Student: The target is a 2Fe-2S iron-sulfur cluster-binding protein from Cyanophyceae: MAHAIVDVPPELEESTEPSTAKASQPAIVTFAKSGKTISCDDSAPILEIAEREGIELDSSCRGGTCGTCKQKLLSGEVRYENEPQALSNGDRQQGYILACSAHPIGPVEIDA

The starting binder is a nanobody, numbered sequentially along its chain: QVQLQESGGGLVQAGGSLRLSCAASGRTSDIIATGWFRQAPGKEREFVAAIFWIGDYTKYVDSVKGRFTISRDNSKNTVYLEMNSLKPEDTAVYYCGANTDETFYYNRPEEYNYWGQGTQVTVSS

Predicted structure:
């Protein structure tokens, strides 16, 4: 029996939290200080979404390793493809995310 | 391509309640957000509340927080504004607007592509 390369099915290895699909999903990102809202998908990190729309966010590494892209998430949820090393438990408790690696899940609001 | 119909306005005493409806028809799948705005005589149309159709995420102007609730019935393509503890300063024509652009400012009326005809809300003291 031979198989070609096949699509990776959804797996159940993730935690008890709702699983994210591997295909892009709709998202809405609001930057609270201006009120600017972007209807987009979740394939790009929030930093990239902001840059497309001319909103300056701090960043130097873009990989989530240096912490300069910390932004406060006022509402909603984000996901990371890889665990962000520059985000402490204290940062998470204060509502910070790393915009250079965080992808929006549905509607999110950033304090920027 | 999108039509909006407001209803539910009227005369109410201060402290009373009203529920406004904004029924959408046509190409409703294009709608990103519905906003409620109001206009008193001699004033510009001002933001009241918005709801994003993905996730039913809501925004309010500060003066109505805790008194007004925006909600959506996705089965009827209808957005509601429940207005409680009404005050005379809430007197205005209330308009619903629909935004269909991917990038917009939810609190600016010029960012909304389609509008209803308006419904009068009058709050007597």
């Amino acid at each position: 029996m031979a198989h070609a390369i096949v699509d990776v099915p959804p797996e159940l290895e993730e935690s008890t939290e709702p699983s994210t699909a591997k295909a892009s999903q709709p998202a809405i990102v609001t930057f609270a200080k201006s009120g600017k809202t972007i209807s987009c998908d979740d394939s790009a990190p929030i930093l990239e979404i902001a840059e497309r729309e001319g909103i300056e966010l701090d960043s130097s590494c873009r990989g989530g390793t240096c912490g300069t892209c910390k932004q406060k998430l006022l509402s909603g949820e984000v996901r990371y493809e890889n665990e962000p090393q520059a985000l402490s438990n204290g940062d998470r408790q204060q509502g910070y995310i790393l915009a250079c690696s965080a992808h929006p899940i549905g509607p999110v609001e950033i304090d920027a | 391509q999108v039509q909006l119909q407001e209803s539910g306005g009227g005369l109410v005493q201060a402290g009373g309640s009203l529920r406004l409806s904004c029924a959408a028809s046509g190409r409703t799948s294009d709608i990103i957000a519905t906003g409620w705005f109001r206009q008193a005589p001699g004033k510009e149309r001002e933001f009241v509340a918005a709801i994003f159709w993905i996730g039913d995420y809501t925004k309010y102007v500060d003066s109505v927080k805790g008194r007004f609730t925006i909600s959506r019935d996705n089965s009827k393509n209808t957005v509601y504004l429940e207005m409680n503890s009404l005050k005379p300063e809430d007197t205005a024509v209330y308009y619903c607007g629909a935004n269909t652009d991917e990038t917009f400012y939810y609190n600016r009326p010029e960012e909304y592509n389609y509008w209803g005809q308006g419904t009068q809300v009058t709050v007597s003291s």

Tutor: All structures here, and all judgments of whether binding rises, falls or holds, are computed rather than measured.

Student: Rate the binder mutation D30S as positive, negative or null for affinity.

Tutor: Null, by prediction. Neither aspartate nor serine at this CDR1 position makes steady contact with the target, so the charge seems dispensable. The starting design remains the template, our best so far.

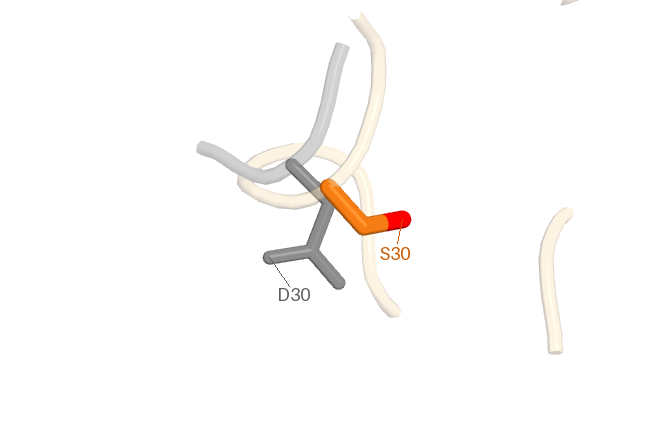
D30S, with the old side chain gray and the new one orange; target residues, blue in these close-ups, are too distant to appear. Dashes in these pictures mark polar contacts in a single prediction; the discussion ignores those that don't recur across predictions.

Student: Is binding diminished in the N99T variant?

Tutor: No, it is predicted to be greatly enhanced. Neither residue at this CDR3 position steadily touches the target, so contacts don't explain the gain. Threonine's branched side chain may help hold the loop in a useful shape. N99T enters the template.

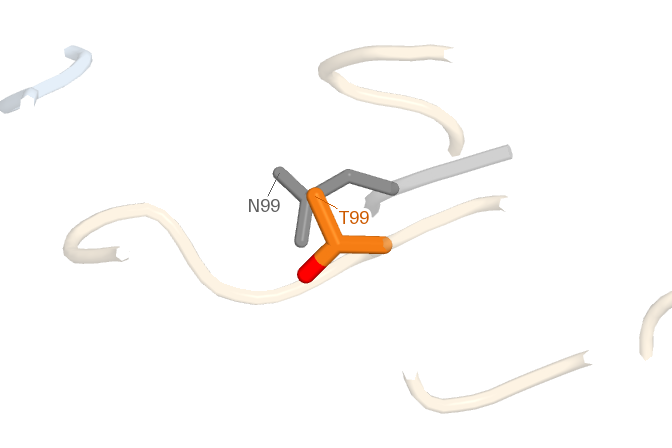
N99T, with no target residue near enough to draw.

Student: Quick check on F104L: gain, loss or wash?

Tutor: A large predicted loss. In CDR3, F104 lies against the target's strand residue T37, and their backbones hydrogen-bond. With leucine, no reliable bound arrangement emerges. Leucine is also hydrophobic, so the flat ring's shape probably matters. F104 stays.

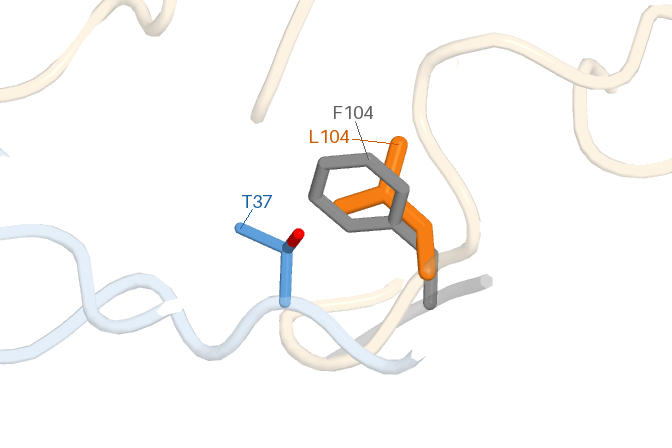
F104L beside target T37.

Student: Is N107S likely to gain or lose affinity?

Tutor: It is expected to lose a great deal. The binder's N107 only grazes the target's S34 and G35, yet serine leaves the complex without a dependable placement. Such faint contact hardly explains that; asparagine might support CDR3's conformation. We keep it.

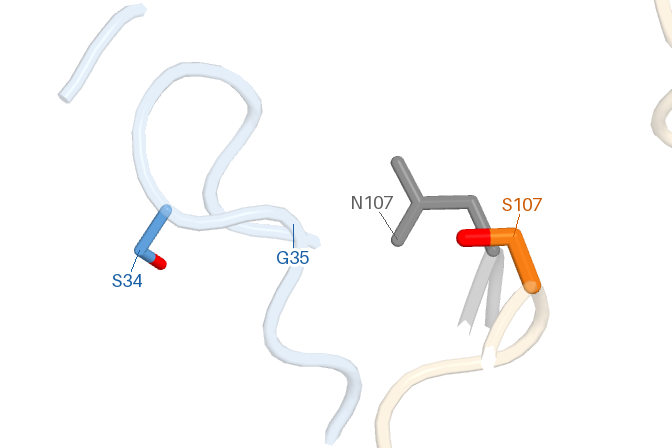
N107S near target S34 and G35.

Student: After T103P, how well does the nanobody bind?

Tutor: Far less well, in the model. T103 in CDR3 rests against the target's K36 and hydrogen-bonds to its helix residue E53. The proline variant has no convincing binding mode. Proline restricts the backbone, which may disrupt the neighbors' pairing with the target strand. The template is unchanged.

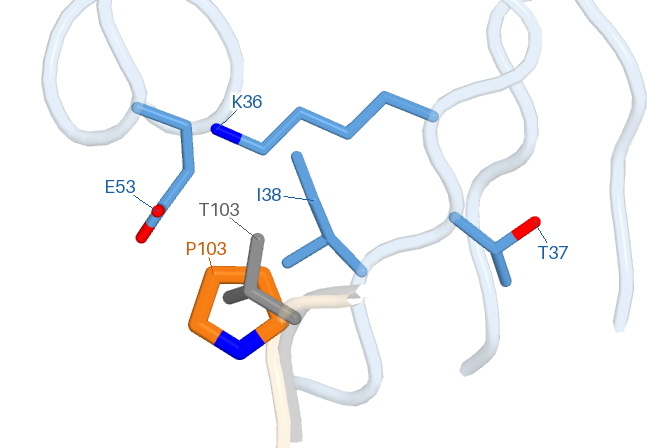
T103P with target K36, T37, I38 and E53.

Student: Does F104H hurt or help?

Tutor: It hurts badly, by prediction. Phenylalanine's packing and backbone bond with target T37 give way to an uncertain complex. Histidine keeps a flat ring, but a smaller, more polar one, which apparently cannot substitute. F104 stays.

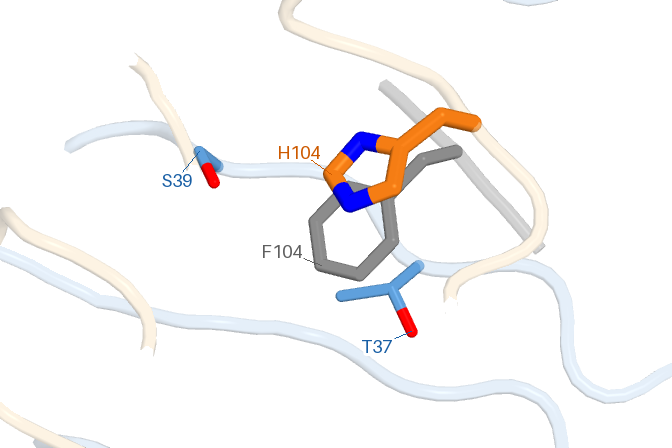
F104H with target T37 and S39.

Student: How would you rate F104Y for affinity?

Tutor: Strongly negative, most likely. Tyrosine adds only a hydroxyl, yet the model can no longer place the binder with confidence. The ring's site by target T37 may lack room or a partner for that polar group. We keep phenylalanine.

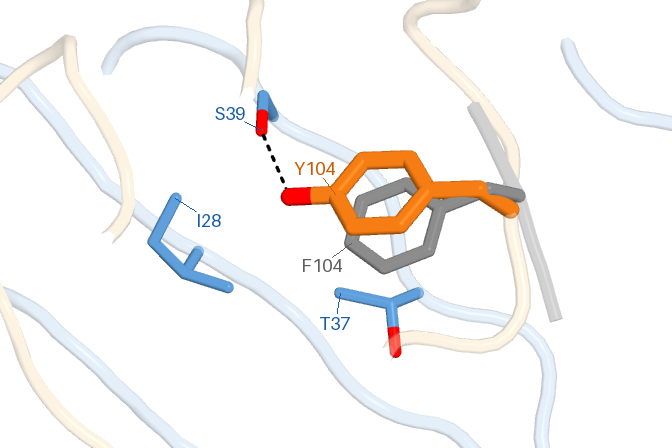
F104Y with target I28, T37 and S39.

Student: Does Y106S diminish binding?

Tutor: Yes, sharply, as computed. Y106 in CDR3 covers the target's T30 and G35 and forms a backbone hydrogen bond with G35. With serine, no trustworthy pose remains. Glycine leaves the strand exposed for a ring to lie on, and serine is presumably too small to cover it. Y106 stays.

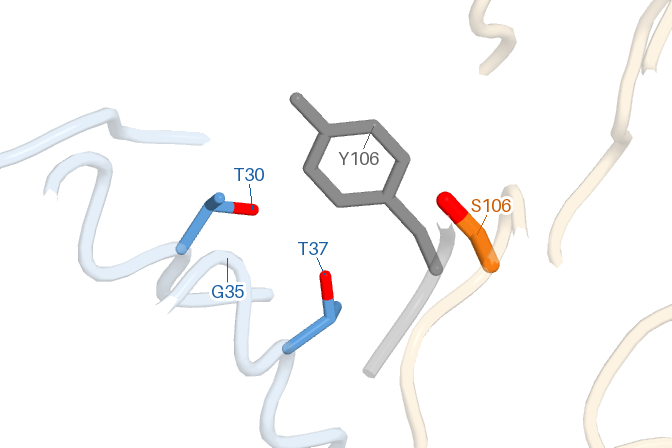
Y106S with target T30, G35 and T37.

Student: Gain, loss or wash for E102R?

Tutor: A large modelled loss. At this CDR3 position, arginine keeps both glutamate's packing on target S39 and the backbone hydrogen bond to it. The contacts therefore don't account for the drop, and the template keeps E102.

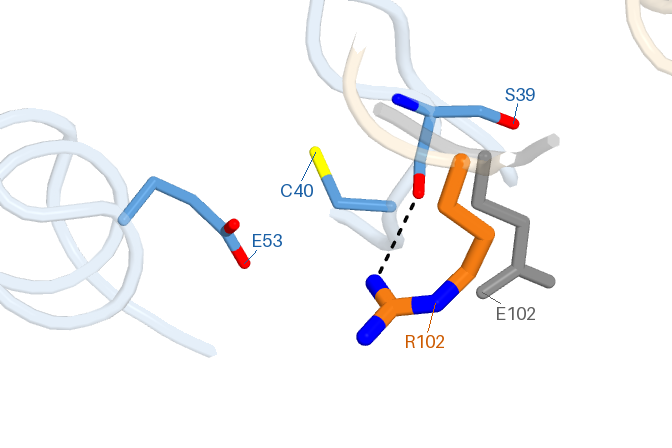
E102R with target S39, C40 and E53.

Student: Assess the likely effect of I54F on affinity.

Tutor: A steep fall is predicted. In CDR2, I54 lightly brushes the target's P26, A27, I28, S39 and P107, whereas phenylalanine settles against P26. Perhaps the bulkier ring gains that contact at the expense of the overall fit. I54 stays.

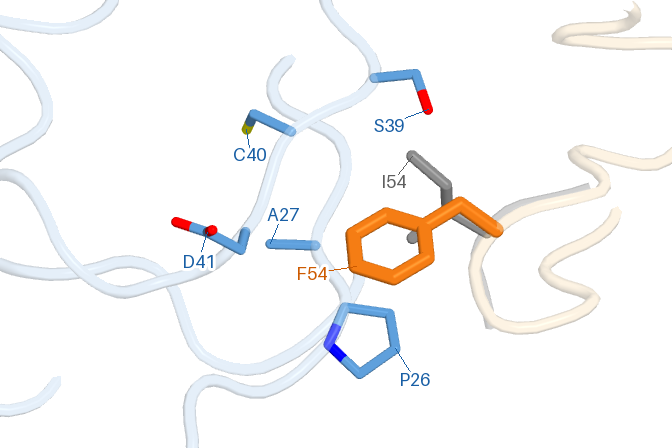
I54F, with the old binder laid onto the new pose, near target P26, A27, S39, C40 and D41.

Student: How well does the nanobody bind after F104N?

Tutor: Much more weakly, the model suggests. The hold on target T37 is replaced by no credible pose. A small polar amide probably cannot supply phenylalanine's broad nonpolar face, so the template stands.

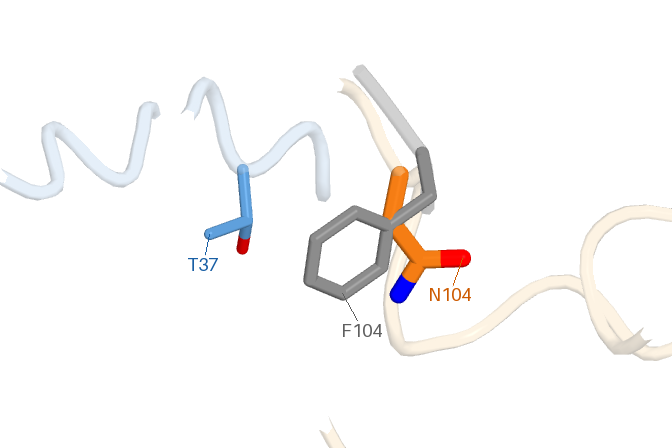
F104N beside target T37.

Student: Say whether R108V hurts or helps.

Tutor: Neither, by prediction. R108 in CDR3 just skims the target's S34, and valine makes no lasting contact. That touch and the positive charge seem to contribute little. Without a gain, we keep R108.

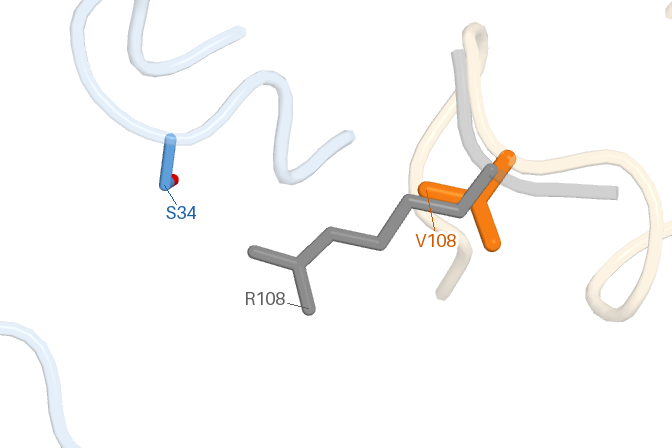
R108V near target S34.

Student: Is G55S positive, negative or null?

Tutor: Negative, most likely. G55 in CDR2 grazes target P107, while serine grazes target I28. The binder's Y57 and T103 pick up packing on the target's I28 and I38, respectively, but its I32 loses target S39. Adding a side chain may shift how the binder sits. G55 stays.

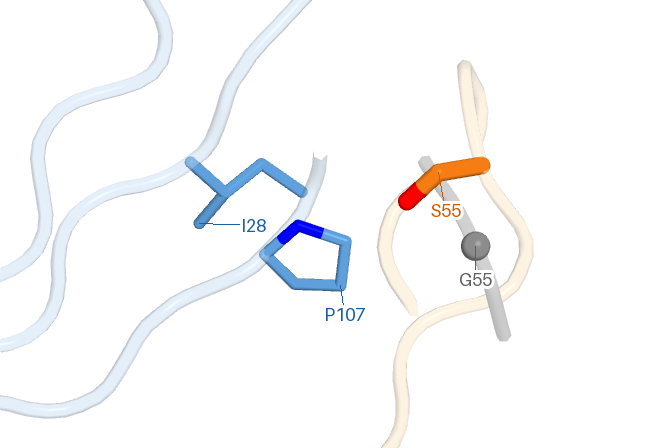
G55S with target I28 and P107.

Student: Is binding diminished with R108L?

Tutor: Yes, in the prediction. The faint contact with target S34 disappears, as does the backbone bond between binder Y106 and target G35. Valine also gave up S34 and was tolerated, so a disturbance of the loop by leucine is the likelier cause. The template holds.

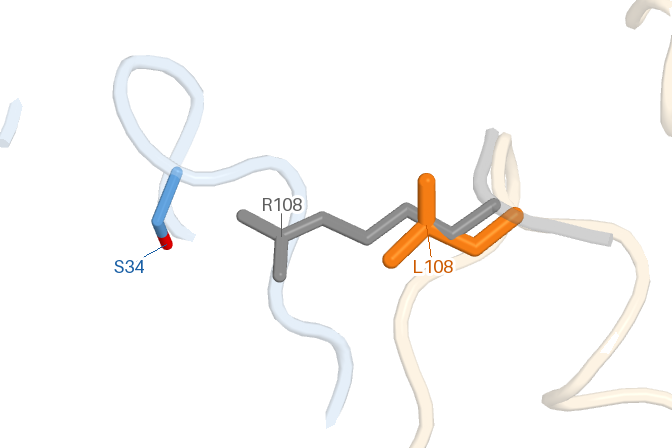
R108L near target S34.

Student: Quick check on T103V: gain, loss or wash?

Tutor: A predicted gain. Valine gives up threonine's hydrogen bond to target E53, but still packs against the target's K36 and E53 and adds I38. It has threonine's shape with a methyl replacing the hydroxyl, so this site seems to value nonpolar packing over that bond. T103V joins the template.

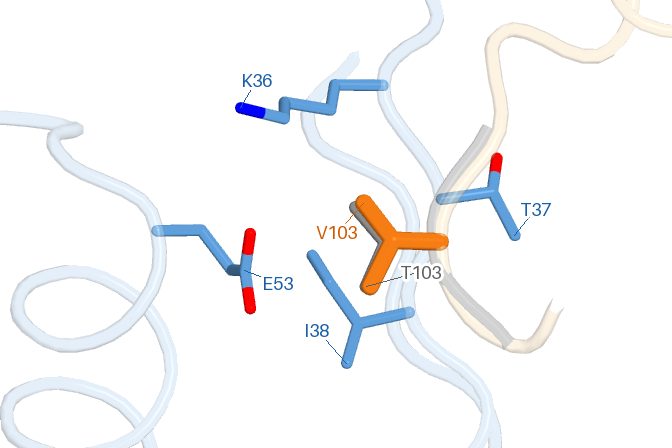
T103V with target K36, T37, I38 and E53.

Student: Should Y57M gain or lose affinity?

Tutor: It is expected to gain. Y57 in CDR2 lies against the target's S75 and P107 and hydrogen-bonds to E109. Methionine drops that bond, retains the packing and reaches target V108. Binder K59 also gains target T30, and binder F104 gains target I28. A flexible nonpolar chain may let the surfaces settle closer. Y57M is carried forward.

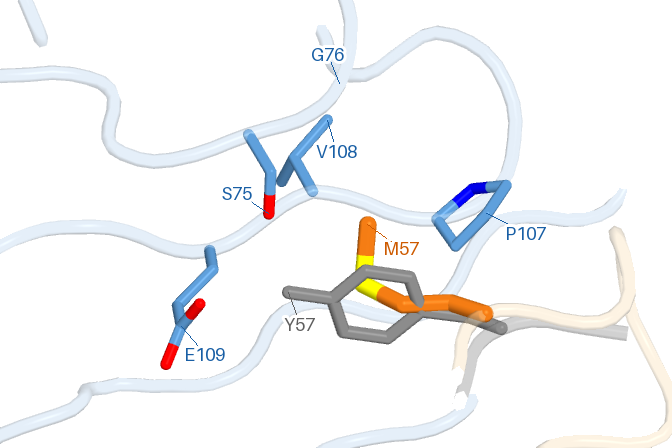
Y57M with target S75, G76, P107, V108 and E109.

Student: After E102K, how well does it bind?

Tutor: Probably about as well as before. Lysine preserves the packing and backbone bond with target S39. Although the template has changed since the arginine round, this suggests positive charge alone wasn't arginine's problem. E102 stays.

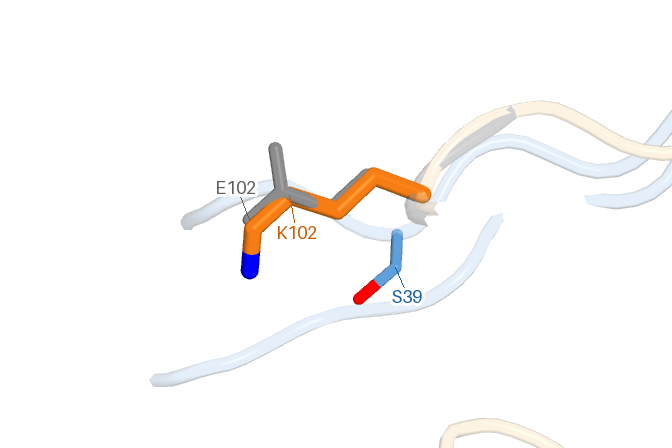
E102K beside target S39.

Student: Does Y105S hurt or help?

Tutor: It hurts, as modelled. Y105 in CDR3 spreads over the target's S34, G35 and K36; serine trades that for a hydrogen bond to G35's backbone. Binder K59 and F104 also lose target T30 and I28, respectively, and binder Y106 loses its backbone bond to G35. The ring seems to steady its neighbors too, and we keep it.

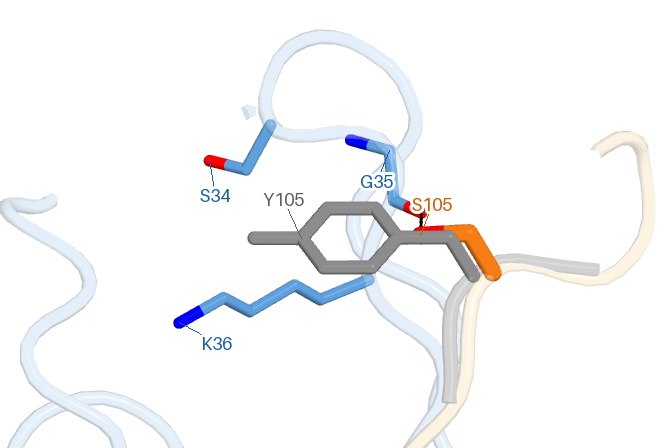
Y105S with target S34, G35 and K36.

Student: Rate F104D for affinity.

Tutor: Strongly negative, by prediction. F104 now packs on the target's I28 and T37, with its backbone bond to T37, while aspartate yields no reliable complex. A short charged group is presumably costly to bury against that surface. F104 stays.

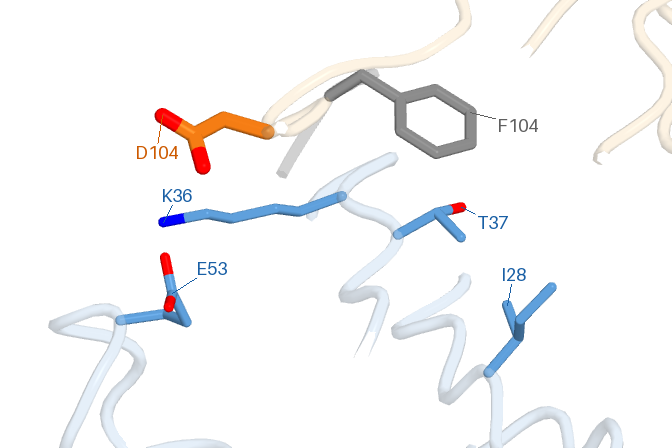
F104D with target I28, K36, T37 and E53.

Student: Which design is best overall?

Tutor: The one combining N99T, T103V and Y57M. It has a confidently modelled interface and is predicted to bind far better than the start: QVQLQESGGGLVQAGGSLRLSCAASGRTSDIIATGWFRQAPGKEREFVAAIFWIGDMTKYVDSVKGRFTISRDNSKNTVYLEMNSLKPEDTAVYYCGATTDEVFYYNRPEEYNYWGQGTQVTVSS

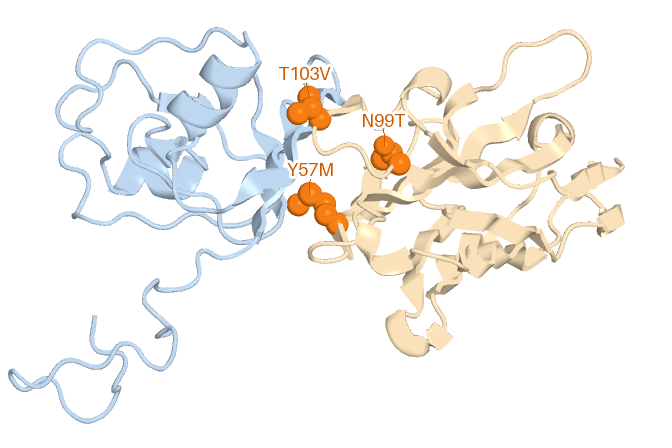
The final complex, with the target pale blue, the binder pale orange and the changed side chains as orange spheres.

Student: What does this target want from a binder?

Tutor: The predictions favor a CDR3 that pairs with the target's G35 to S39 strand through the backbones of binder residues 102, 104 and 106. They favor phenylalanine at 104 over target I28 and T37, tyrosines at 105 and 106 around target G35, and a small nonpolar branch at 103 against target I38 and E53. Position 102 accepts glutamate or lysine. Threonine at 99 and asparagine at 107 matter despite little or no direct contact.

In CDR2, they favor flexible, nonpolar methionine at 57 against target S75, P107 and V108, isoleucine at 54 by target P26 and I28, and glycine at 55. Binder F52 covers target I28 and T37, K59 forms a salt bridge with target E109, and CDR1's I32 meets target S39, though none of these binder residues was varied.

The predictions argue against replacing F104, even with a similar residue, or shrinking Y105 or Y106 to serine. They also disfavor proline at 103, arginine at 102, phenylalanine at 54, serine at 55 or 107, and leucine at 108.